This site asks an antibody to cover exposed leucines while also satisfying acidic side chains and backbone polar groups at the ends of helices. Burying hydrocarbon is generally favorable, but burying a polar group without a partner is costly. The target is an HTH cro/C1-type domain-containing protein from Actinomycetes.

Target sequence: MVLRGRPLDHRGVPKIALTAQWAAAEVGRRARARRELLDLSQEDASYLAGVSTTWWSAFERGMRTRAELPQLLGAAHALGMDSGELLKGLLPDTVREPAQVHQTRPRPRR

Starting antibody Fv: VH: QVQLQQSGAELVKPGASVKLSCTPSGFSITRFVFQWVKQRPEQGLEWIGRILVFLGLIKYDPKFQGKATITADTSSNTAYLQLSSLTSEDTAVYYCASADDFDDKLNIMNYWGQGTTVTVSS VL: DIEMTQSPSSLGVSVGEKVTMSCKSSQNLFNKVLSINRLAWYQQKPGQSPKLLIYWASIRASGVPDRFTGTGSGTDFTLTISSVKAEDLAVYYCQQGMNRRRTFGAGTKLELK

Every structure and binding outcome here comes from computation, not from experiment. H: and L: mark the antibody's heavy and light chains, each numbered sequentially, and unprefixed residues belong to the target. Each candidate is compared with the baseline, the best design so far.

## Candidate 1

H:L52I is expected to enhance affinity. Both isomers only graze L38 and L40 from CDR-H2, so the contacts do not explain the gain. Isoleucine joins the baseline.

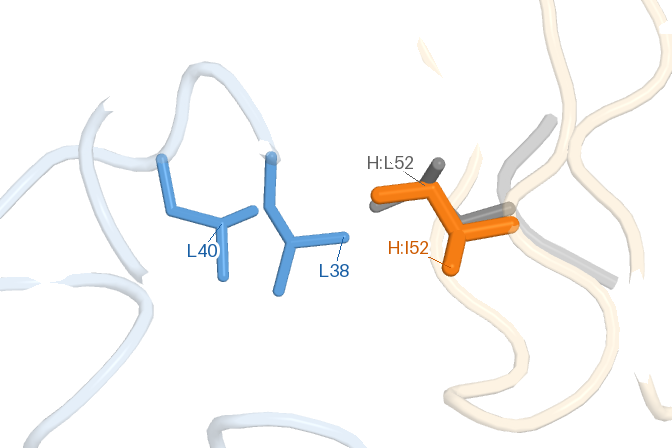
H:L52I near L38 and L40, with the old side chain gray, the new one orange and target residues blue. In every panel, a dashed line is a polar contact in that particular model; some don't hold up in repeat predictions, and the text doesn't count them.

## Candidate 2

With H:R50W, H:L57H and L:L34T, computed binding goes down sharply. No reliable placement emerges, so only the old contacts can be read: H:R50 lies near L38, D39 and L40, H:L57 rests against D44, and L:L34 covers A33 and E36. Losing positive charge near D39 or hydrocarbon on the helix could each matter. The baseline stays.

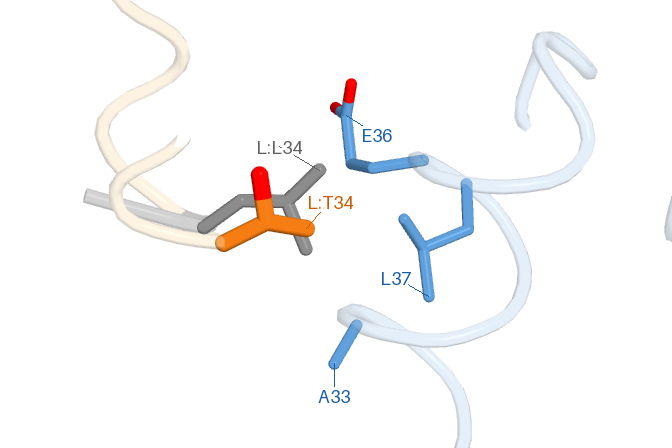
L:L34T with A33, E36 and L37.

## Candidate 3

Together, H:L55N, H:A99S, H:L106I and L:R102K raise computed binding. Like the leucine it replaces, H:N55 contacts L48, but its amide adds a hydrogen bond to the A78 backbone. H:I106 still meets L38, L:K102 keeps the salt bridge to D39, and position H:99 stays clear of the target.

Nearby, H:I52 settles against L40, H:F54 against L79 and H:L57 against L48, while H:D104 leaves L37. The new hydrogen bond is a plausible contributor, though it is not tested alone. All four substitutions carry forward.

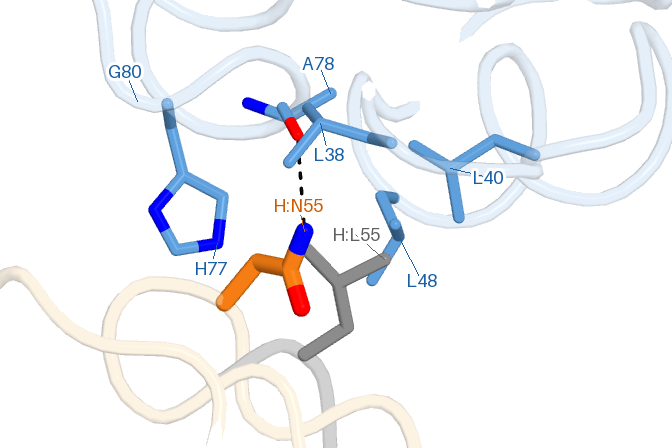
H:L55N among L38, L40, L48, H77, A78 and G80.

## Candidate 4

Affinity is expected to improve with H:F102T. The phenylalanine's backbone hydrogen-bonds to R34, whereas the threonine has no lasting target contact. However, H:D103 trades its own backbone bond to R34 for a salt bridge, and both it and L:W56 now meet L37, although L:R100 leaves L40. The benefit may be indirect, with the smaller residue letting CDR-H3 resettle. Threonine is kept.

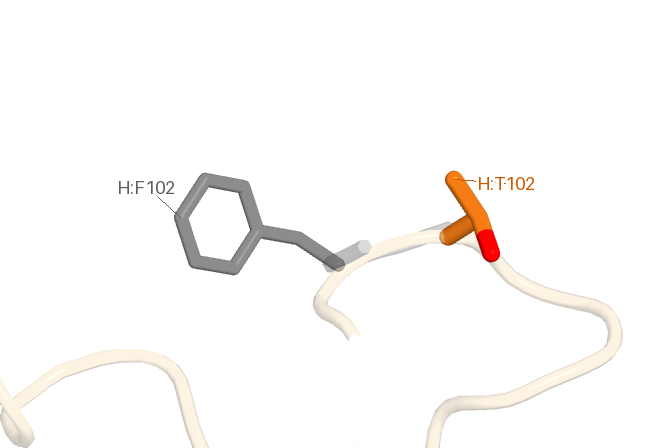
H:F102T, with no target residue close enough to be drawn.

## Candidate 5

Combining H:I52F, H:N55R, L:R38A and L:G97Y is expected to reduce affinity greatly. The complex becomes too uncertain to interpret. In the baseline, H:I52 meets L40, H:N55 bonds to the A78 backbone, L:G97 skims D39, and L:R38 holds E36 by both charge and a backbone hydrogen bond. Alanine cannot supply that grip, and the three larger residues may crowd the interface. Nothing is retained.

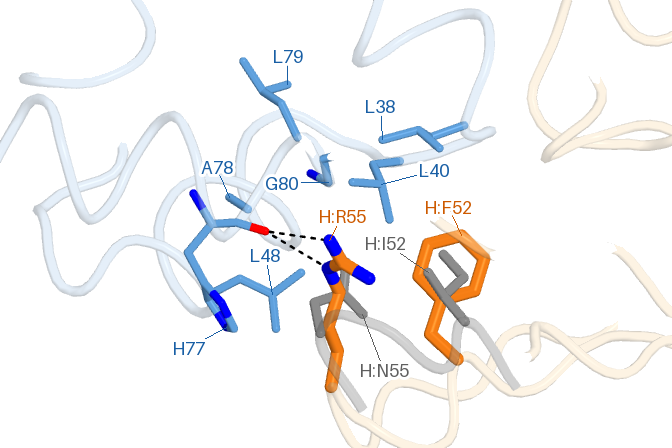
H:N55R and H:I52F with L38, L40, L48, H77, A78, L79 and G80.

## Candidate 6

Computed binding falls steeply for H:I52V, H:I106L and L:L34R, and the model finds no dependable arrangement. The original residues cover L40, L37 with L38, and A33 with E36 and L37, respectively. Since H:L106 appears in earlier baselines, shortening H:I52 or putting a charge on the largely nonpolar patch under L:L34 seems the likelier cause. The baseline is unchanged.

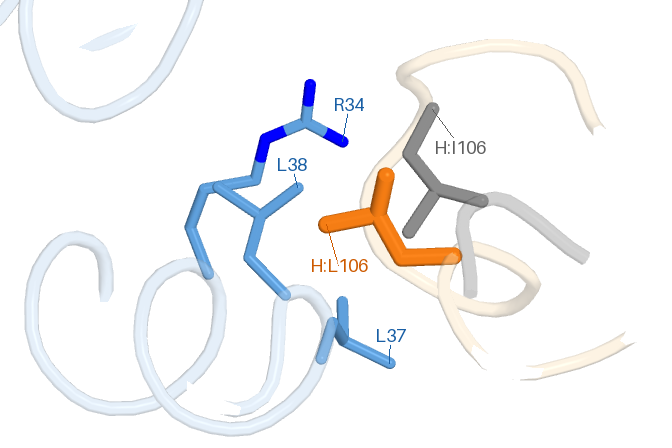
H:I106L, laid onto the earlier design's pose, beside R34, L37 and L38.

## Candidate 7

H:F54M is expected to reduce affinity. The phenyl ring spans L38, L79 and G80, while methionine keeps G80 and turns to M81. H:N107 picks up contact with L38, including a backbone hydrogen bond, but this apparently cannot replace a ring bridging two stretches of the target. Phenylalanine stays.

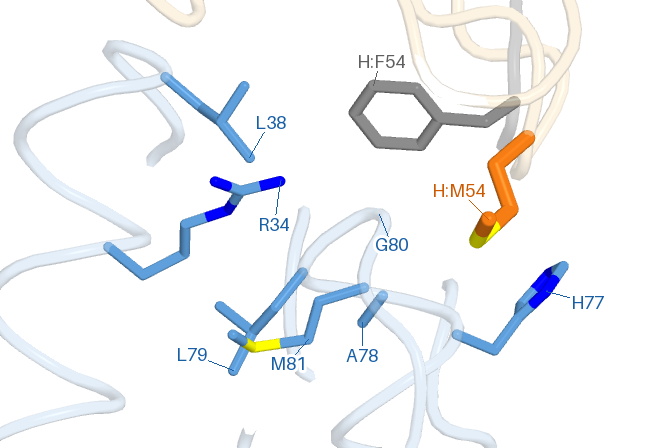
H:F54M with R34, L38, H77, A78, L79, G80 and M81.

## Candidate 8

With H:V33I, H:I52L and H:D104E, computed binding goes up. The longer H:I33 and H:E104 just reach L38 and L37, respectively, and H:L52 meets L40 as isoleucine does. H:R50 gains hydrogen bonds to the L38 and D39 backbone, and the H:T102 backbone bonds to R34.

H:D103 loses its R34 salt bridge and its packing against L37, so neither seems essential. The trio becomes the baseline. It reverses the first substitution, though that does not show which isomer is preferable here.

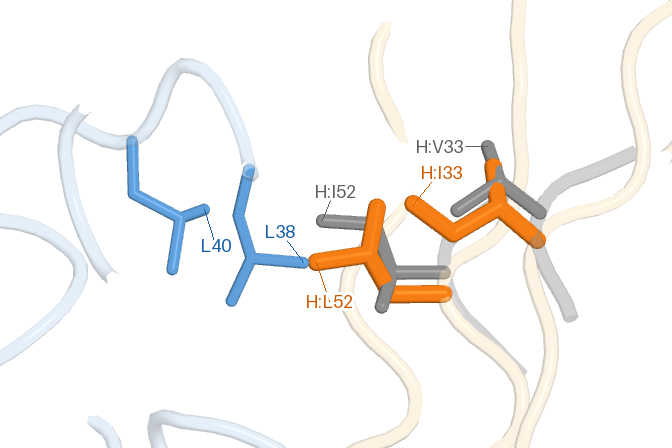
H:I52L and H:V33I near L38 and L40.

## Candidate 9

A large drop in affinity is expected from H:N55R, H:T102S, L:N31I and L:L34W. No trustworthy complex is predicted. The substitutions remove the amides that bond to A78 (H:N55) and E36 (L:N31), and put a bulky ring where L:L34 fits against A33, E36 and L37. H:T102 bonds to R34 through its backbone, which serine could also do. The set is discarded.

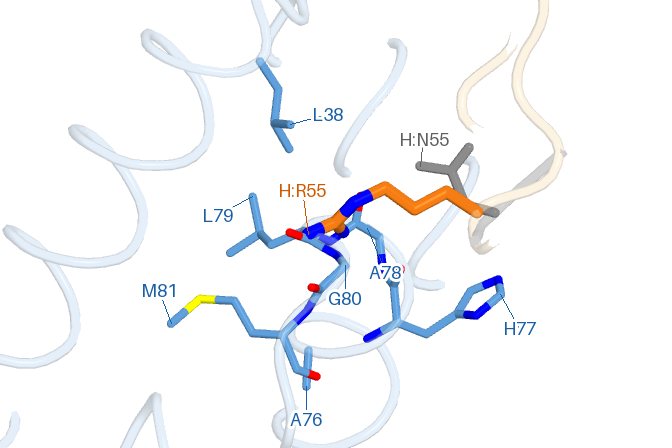
H:N55R, laid onto the earlier design's pose, with L38, A76, H77, A78, L79, G80 and M81.

## Candidate 10

H:I33V, H:F54V and L:N31T send computed binding far down. Each shortens a side chain: H:V33 no longer reaches L38, H:V54 keeps G80 but loses L38 and L79, and L:T31 only brushes E36 where asparagine forms a hydrogen bond. H:L52 shifts from L40 to L38, and H:R50 loses its bond to D39. The losses may add up, and the baseline stands.

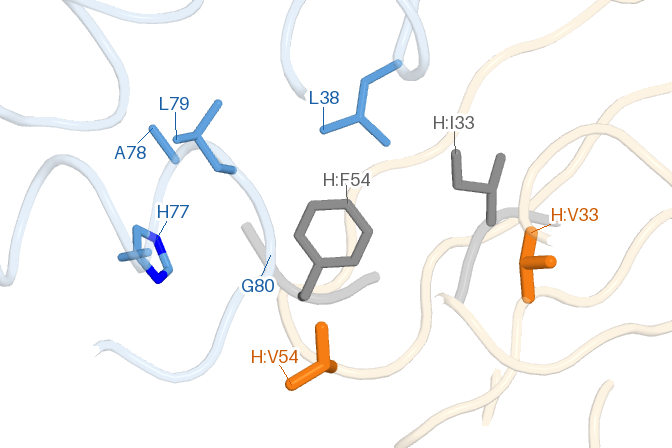
H:F54V and H:I33V with L38, H77, A78, L79 and G80.

## Candidate 11

For H:F54Y, computed binding goes down. Tyrosine keeps L79 and G80 and bonds to the A78 backbone, but gives up L38. Meanwhile H:N55 loses its own bond to A78, H:R50 loses its bond to L38, and L:R100 comes near the like-charged R35. The tyrosine seems to displace an existing hydrogen bond at the cost of nonpolar contact, so it is not adopted.

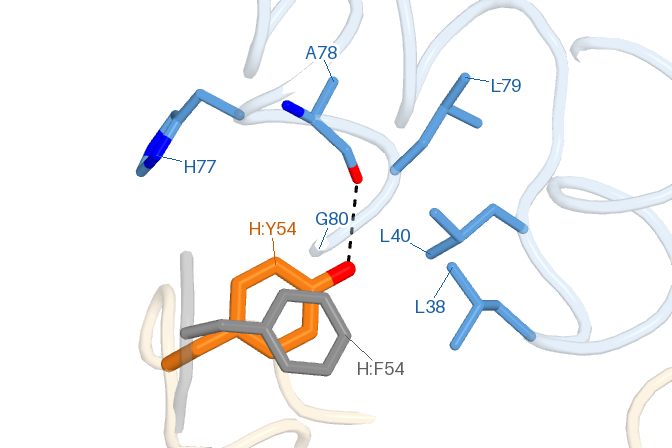
H:F54Y with L38, L40, H77, A78, L79 and G80.

## Candidate 12

The combination of H:N55F, H:D103G, L:N99D and L:R100Y is expected to reduce affinity substantially. H:F55 lies against L48, H77 and A78 without the hydrogen bond, and neighboring H:F54 loses L38 and L79. L:Y100 forfeits the arginine's backbone bond to D39 and its contact with S41, while L:D99 places negative charge near D39. A new backbone bond from H:G103 to R34 evidently does not compensate. None carries forward.

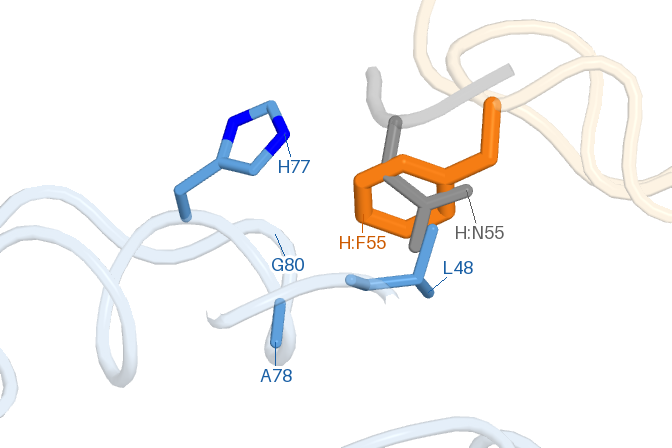
H:N55F with L48, H77, A78 and G80.

## Candidate 13

H:F54I lowers computed binding. Isoleucine retains only G80, letting go of L38 and L79. H:L52 moves from L40 to L38, H:R50 loses its D39 bond, and H:I106 leaves L37. Hydrophobicity alone appears insufficient here, and the ring's reach and shape probably matter. The baseline keeps H:F54.

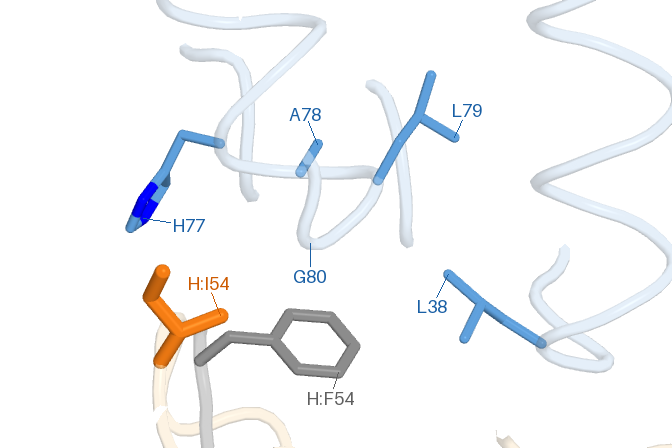
H:F54I with L38, H77, A78, L79 and G80.

## Candidate 14

Affinity is expected to fall markedly with H:I33V, H:N55F and H:E104D. The shorter H:V33 and H:D104 lose their light touches on L38 and L37. H:F55 again lacks the A78 hydrogen bond, H:F54 again slips off L38 and L79 toward H77, and H:R50 loses its L38 bond. This recurrence suggests that a second ring displaces the first. The baseline holds.

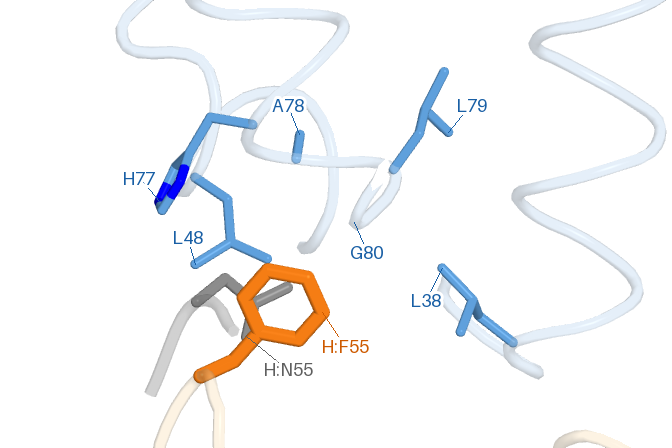
H:N55F with L38, L48, H77, A78, L79 and G80.

## Candidate 15

With H:R31K, H:N55D, L:R38K and L:R100G, computed binding goes down heavily, and the antibody's position becomes uncertain. In the baseline, H:R31 bonds to the G80 backbone, L:R38 pairs with E36 and D39, and L:R100 lies against D39 and S41. Lysine keeps the charge but not arginine's hydrogen-bonding geometry, and glycine removes the side chain. Aspartate, unlike H:N55, cannot normally donate to a backbone carbonyl. Any of these could contribute, and none is kept.

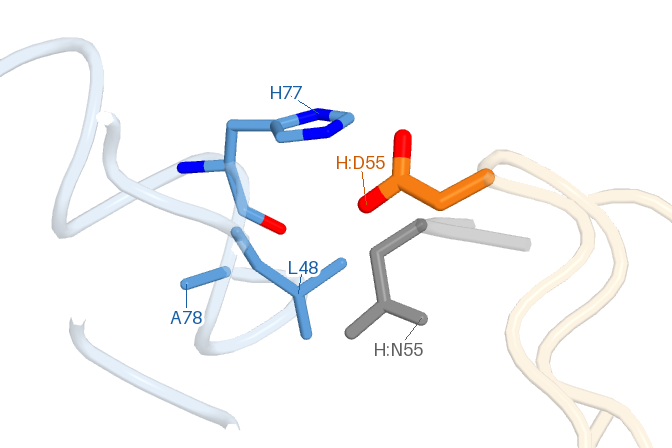
H:N55D, laid onto the earlier design's pose, with L48, H77 and A78.

## The resulting design

Candidate 8 is the best overall, with a confidently modelled interface and much stronger predicted binding than the start. It carries H:V33I, H:L55N, H:A99S, H:F102T, H:D104E, H:L106I and L:R102K.

Final antibody Fv: VH: QVQLQQSGAELVKPGASVKLSCTPSGFSITRFIFQWVKQRPEQGLEWIGRILVFNGLIKYDPKFQGKATITADTSSNTAYLQLSSLTSEDTAVYYCASSDDTDEKINIMNYWGQGTTVTVSS VL: DIEMTQSPSSLGVSVGEKVTMSCKSSQNLFNKVLSINRLAWYQQKPGQSPKLLIYWASIRASGVPDRFTGTGSGTDFTLTISSVKAEDLAVYYCQQGMNRRKTFGAGTKLELK

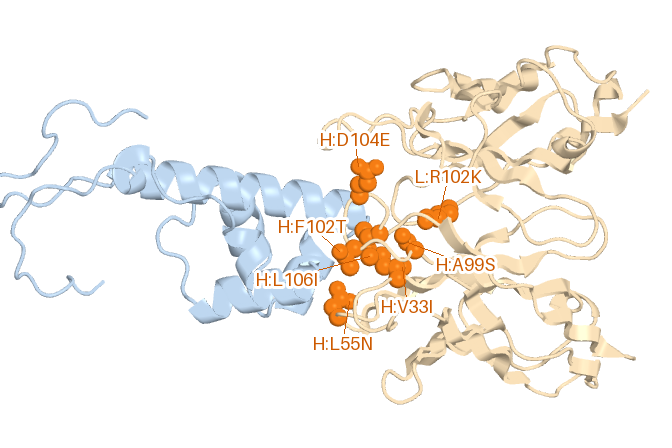
The whole final complex, with the target pale blue, the antibody pale orange and side chains that differ from the start as orange spheres.

## What this target wants

The predictions favor close nonpolar cover for the target's leucines. The clearest case is phenylalanine at H:54, spanning L38, L79 and G80, where methionine, isoleucine and tyrosine each lower computed binding. Leucine or isoleucine at H:52 covers L40, H:L57 covers L48, and H:I106, L:L34 and L:W56 gather around L37. At H:102, threonine is favored over phenylalanine.

Around these contacts, the predictions favor hydrogen-bond donors and positive charge: H:N55 at the A78 backbone, H:R31 at G80, H:R50 at the L38 and D39 backbone, and L:N31, L:R38 and L:R100 at E36 and D39. They argue against bulky or charged residues at H:55 and L:34, and against stripping the groups that engage the acidic patch. Those warnings are less certain than the preference at H:54, because they rest on candidates with several substitutions at once.